Designing a minibinder against a Treponema pyrophosphokinase

The target is 2-amino-4-hydroxy-6-hydroxymethyldihydropteridine pyrophosphokinase from Treponema, an enzyme of folate synthesis.

Target sequence: MAGEFVVLGLGSNRKNDGLDCVGLLGEAVRELSPSFSRFCCSSIYRTKPMYVEAQDDFFNMAMCGVLRERWEPLRFLGEIHRIEALLGRNRAAEIRNGPRSLDIDIEYFGGMKISEPDLTVPHPRVHERAFVLVPACEALSAFGGQDALIEEYSTFLGRIGACGVEKFMDSRDFQNLRARV

Its site is mostly helical, with nonpolar side chains among acidic and basic ones. A 63-residue minibinder meets it with its second and third helices.

Starting binder: MKMSYEEFLEEVKKEVEKKNKNKSKEEYEELFEKGIELYKKSKNKKIRAEIFIGLYYLLKMIE

None of these binders has been made or assayed; all structures and binding effects are computed. Each round mutates the best design so far, initially the starting binder. Mutations always refer to the binder.

How does the E33D, F52Q variant compare with the starting binder in predicted affinity? Prediction: It falls far short. No reliable pose emerges. In helix 2, E33 forms a salt bridge with target R180, while F52 in helix 3 nestles among target G23, M169, F174, L177, R178 and V181. A polar glutamine probably suits that largely nonpolar pocket poorly, though the shorter acid may contribute.

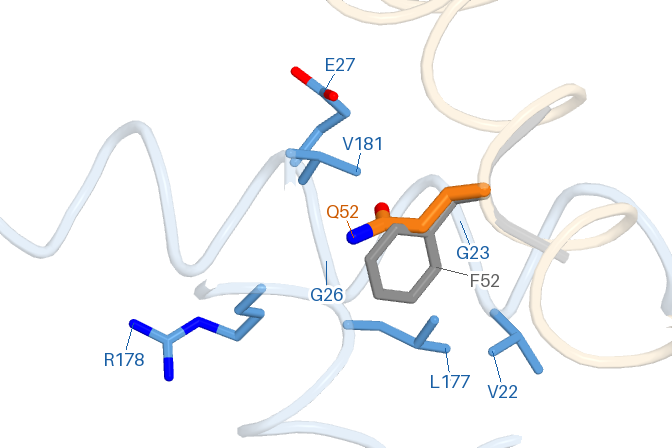
F52Q laid onto the earlier pose near target G23, L177 and V181, with the old side chain gray, the new one orange and target residues blue. The close-ups each come from a single predicted structure, whose polar contacts are dashed; the text follows the consensus of the predictions, so the two can differ.

Would the E50K, I53L, L59M variant be expected to bind less well than the starting binder? Prediction: No, it would bind better. In helix 3, E50 sits near the like charge of target D20, whereas K50 rests against D20 and forms a salt bridge with target D17. L53 retains contact with target L19, V22 and F168, and M59 with target D173 and L177. Charge reversal is a plausible cause, but it is not isolated. All three mutations carry forward.

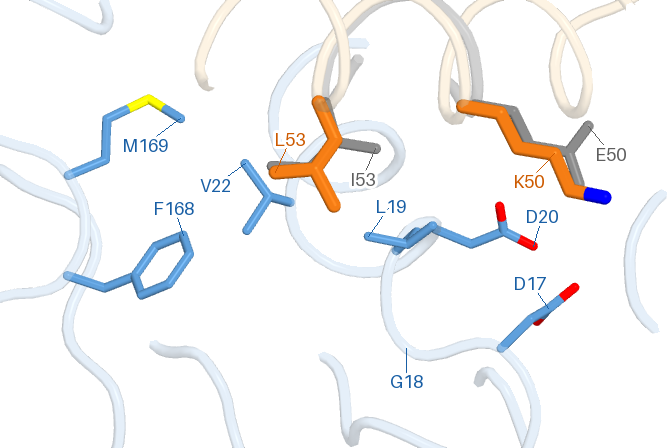
I53L and E50K near target D17, L19, D20, V22 and F168.

Is the Y39D, K40D variant predicted to bind more tightly than the best design so far? Prediction: No, far less tightly. The binder has no dependable placement. Both original helix 2 residues lean on target V181, and Y39 hydrogen-bonds to target E27. Two aspartates probably sacrifice that packing while bringing negative charge toward E27.

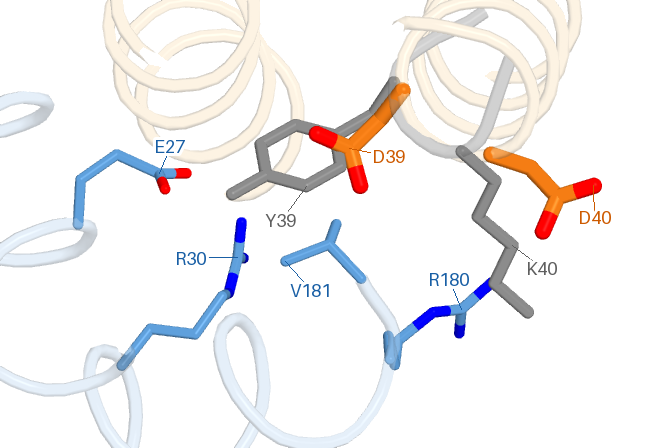
Y39D and K40D near target E27, R30, R180 and V181.

What is the modelled outcome of Y39D, A49V, Y56F? Prediction: Greatly impaired binding. The pose becomes uncertain. Besides removing Y39 again, this adds bulk where A49 meets target G23 and deletes the hydroxyl with which Y56 can hydrogen-bond to the backbone of target F168. Any of these could matter.

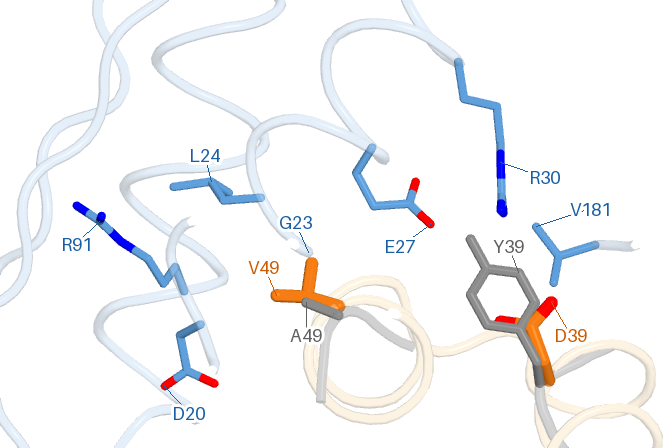
A49V and Y39D near target G23, L24, E27 and V181.

How does Y56M compare with the best design so far in predicted affinity? Prediction: It falls far short. No trustworthy pose remains. From helix 3, Y56 lies against target F168, M169, D173 and L177 while making its backbone hydrogen bond. Methionine has neither ring nor hydroxyl, suggesting that hydrophobicity alone is insufficient here.

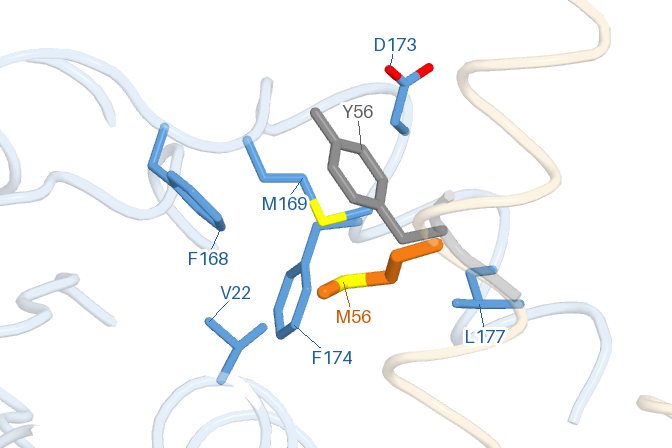
Y56M near target F168, M169, D173 and L177.

Would I36Q, F52D, Y56W be expected to bind less well than the best design so far? Prediction: Yes, much less well. The model cannot place it reliably. I36 in helix 2 rests on target R180, and glutamine makes that position polar. Aspartate puts a charge where F52 fills its pocket, and tryptophan replaces Y56 with a larger ring lacking the hydroxyl. Their effects cannot be separated.

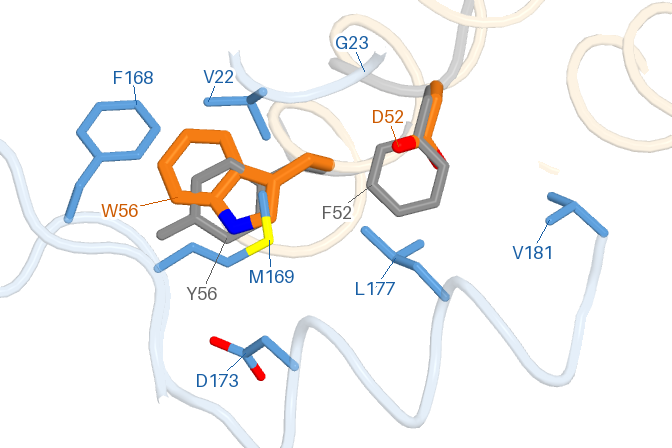
F52D and Y56W laid onto the earlier pose near target V22, F168, M169 and L177.

Does K60M give tighter predicted binding than the best design so far? Prediction: No, it binds less tightly. Near the end of helix 3, K60 forms a salt bridge with target D173, which methionine only grazes. Binder F52 also loses contact with target M169. The positive charge appears useful here.

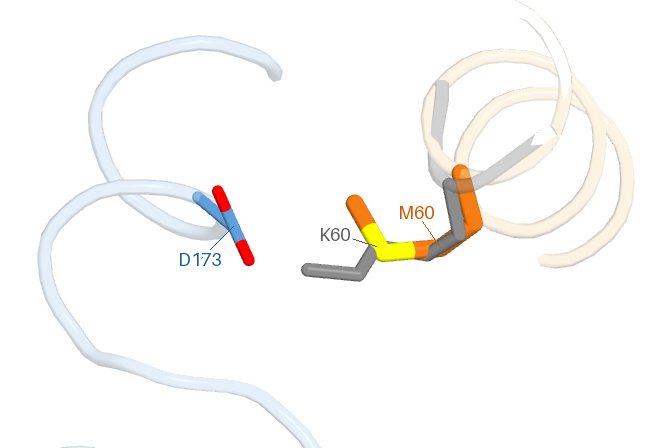
K60M beside target D173.

Characterise the modelled outcome of K46R. Prediction: Improved binding. Early in helix 3, K46 lies against target R91. Arginine instead forms a salt bridge with target D20, despite nearby target R14, while binder L53 loses contact with target V22. The broader side chain may fit this polar edge better. R46 carries forward.

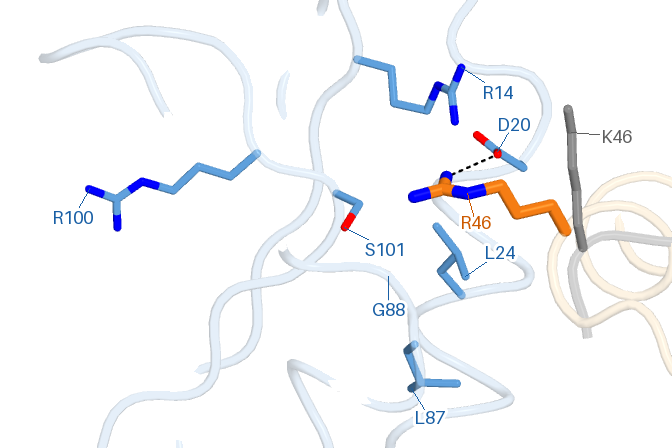
K46R near target R14, D20, L24 and R100.

How does F52L compare with the best design so far in predicted affinity? Prediction: It falls far short. There is no convincing pose. F52 reaches from target V22 and G23 across to F174, L177 and V181. Leucine is also nonpolar, so the pocket probably needs the ring's size and flat shape.

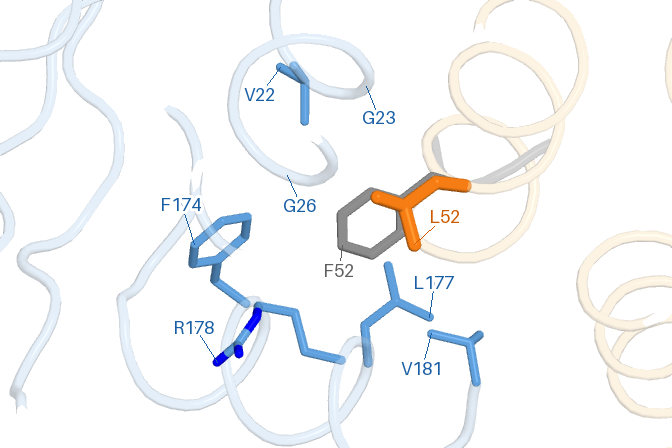
F52L near target V22, G23, F174, L177 and V181.

Would R48A, L53A be expected to bind less well than the best design so far? Prediction: Yes, much less well. Its position on the target is unresolved. In helix 3, R48 forms a salt bridge with target E27, although target R30 is close, and L53 covers target L19 and F168. The alanines remove both charge and nonpolar bulk, and either loss could contribute.

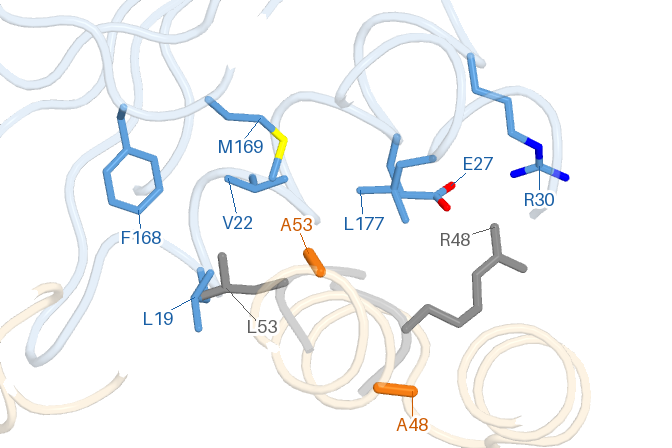
L53A and R48A near target L19, E27, R30 and F168.

Is F32L, R46K, L55R predicted to bind more tightly than the best design so far? Prediction: No, far less tightly. No credible pose is found. F32 in helix 2 rests on target L177, and L55 in helix 3 brushes target L177 and V181. Shrinking one and charging the other may disturb this nonpolar cluster, while R46K reverses an earlier gain.

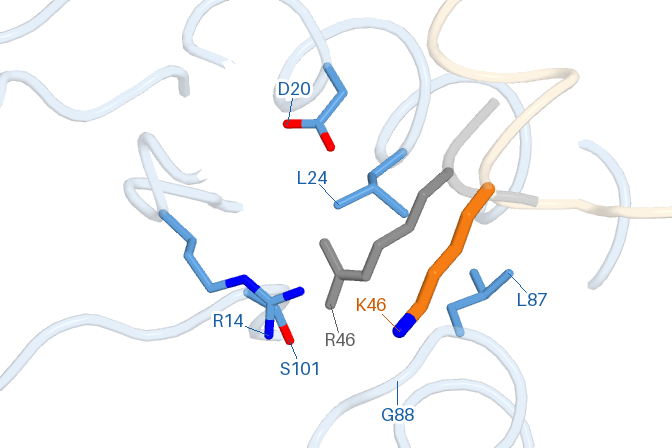
R46K near target R14, D20, L24 and L87.

What is the modelled outcome of E63Q? Prediction: Essentially unchanged binding. The terminal E63 lies near the like charge of target D173, and glutamine makes only slight contact there. Any repulsion at this loose end seems minor, so E63 stays.

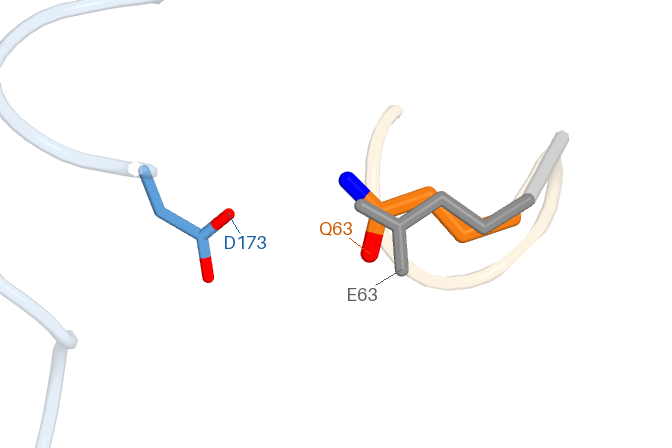
E63Q beside target D173.

How does R46H compare with the best design so far in predicted affinity? Prediction: It matches it closely. Histidine gives up the salt bridge with target D20, leaves target R14 and settles against target L24 and N90. The bridge is therefore dispensable, perhaps because packing compensates. R46 stays.

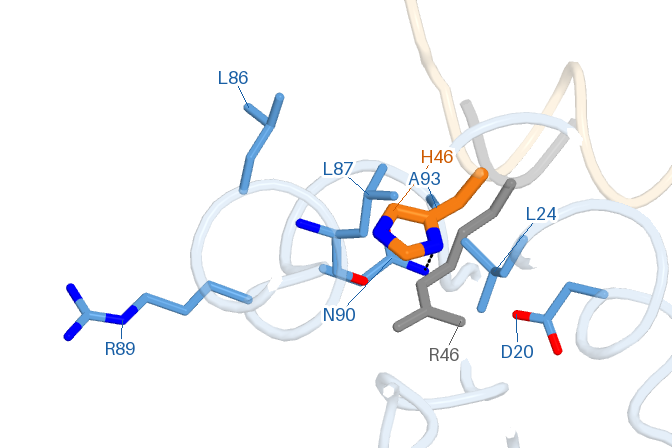
R46H near target D20, L24, L87 and N90.

Would A49N be expected to bind less well than the best design so far? Prediction: No, about as well. In helix 3, A49 meets target D20, G23 and L24, and asparagine exchanges L24 for E27. Binder Y39 loses its hydrogen bond to target E27, while binder R46 gains a salt bridge and backbone hydrogen bond with target D17. These shifts may offset one another. A49 stays.

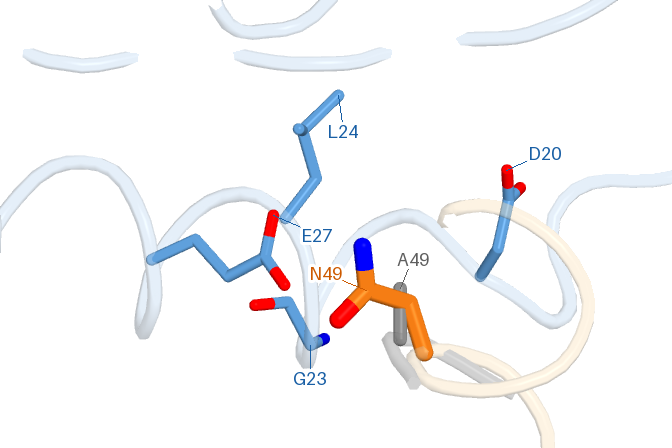
A49N near target D20, G23, L24 and E27.

Does S42E, K45V give tighter predicted binding than the best design so far? Prediction: Yes, it binds more tightly. Loop position 42 has no persistent target contact with either residue. At the start of helix 3, K45 touches target L86 and L87, whereas V45 touches target E27 and L87. Compact, nonpolar valine may suit this surface better, though an indirect effect of E42 is possible. Both carry forward.

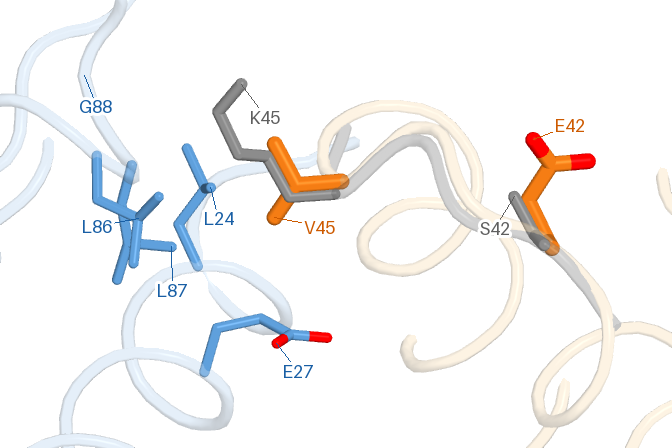
K45V and S42E, with target L24, E27, L86 and L87.

Characterise the modelled outcome of E33R, L53A. Prediction: Impaired binding. R33 loses the salt bridge with target R180, and A53 keeps target L19 but no longer reaches F168. Binder K50 also leaves target L19 and D20. New hydrogen bonds from binder R46 to the backbone of target A85 and L86 apparently fail to compensate.

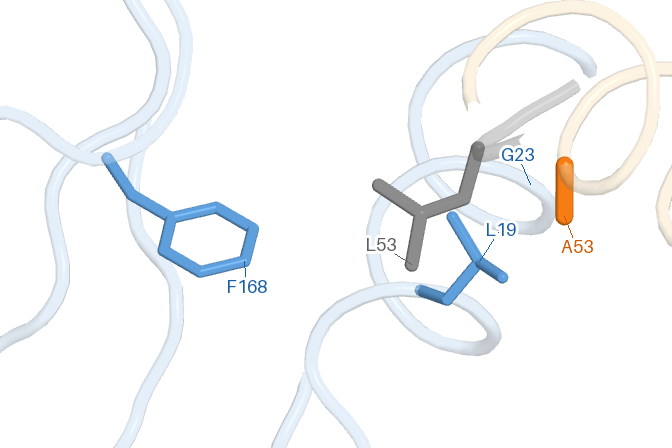
L53A near target L19, G23 and F168.

How does M59I compare with the best design so far in predicted affinity? Prediction: It falls short. Late in helix 3, M59 rests on target D173, whereas isoleucine contacts target L177. The contacts do not explain the loss, although branching next to the backbone may suit this helix less well.

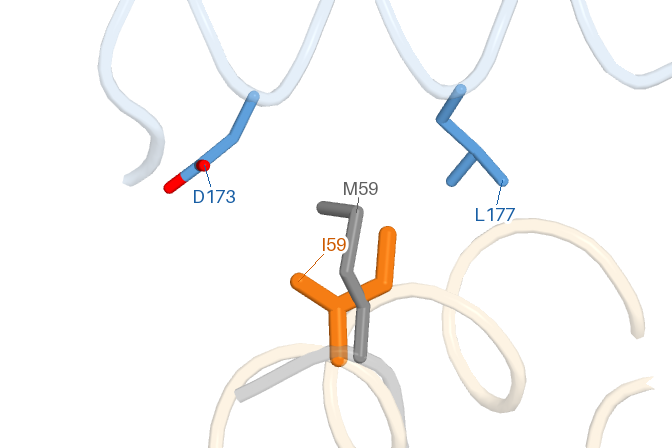
M59I near target D173 and L177.

Would F32Y, E33D, L53I be expected to bind less well than the best design so far? Prediction: Yes, less well. Y32 still meets target L177, D33 still pairs with target R180, and I53 adds target V22 to L19 and F168. Binder K50 loses target L19, but the contacts offer no clear cause. Because E33D is compatible with a pose here, F52Q looks the likelier reason for the first round's collapse.

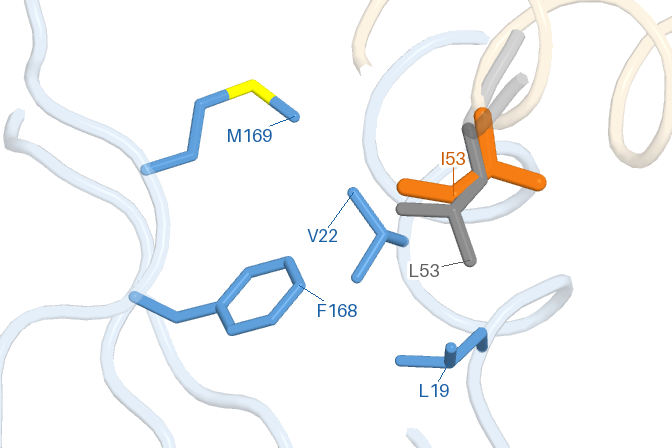
L53I near target L19, V22, F168 and M169.

The best design overall carries S42E, K45V, K46R, E50K, I53L and L59M. It has a confidently modelled interface and is predicted to bind far better than the starting binder.

Final binder: MKMSYEEFLEEVKKEVEKKNKNKSKEEYEELFEKGIELYKKEKNVRIRAKIFLGLYYLMKMIE

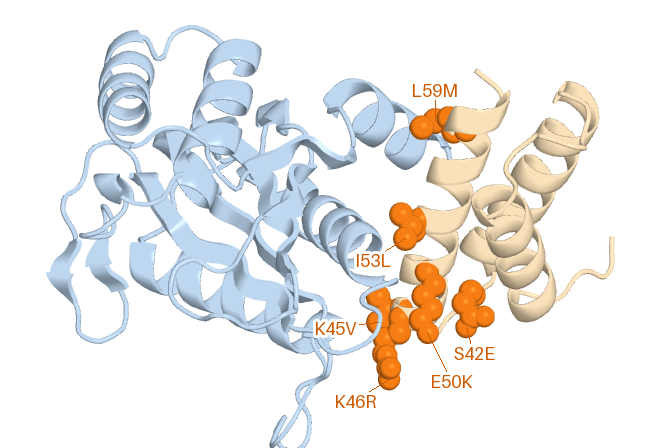
The final complex, with the target pale blue, the binder pale orange and side chains that differ from the start as orange spheres.

The predictions favor two aromatic anchors on the binder: F52 in the pocket around target G23, F174 and L177, and Y56 reaching the backbone of target F168. Around them they favor K60 opposite target D173, methionine over isoleucine at 59, and arginine over lysine at 46, where histidine also serves. Evidence from combined mutations supports nonpolar F32, V45, L53 and L55, with Y39 and R48 facing target E27, E33 facing target R180, and K50 near target D20. Position 49 tolerates asparagine, and position 63 glutamine. The predictions argue against replacing either aromatic anchor, neutralizing K60, placing aspartates at 39 and 40, or stripping 48 and 53 to alanine.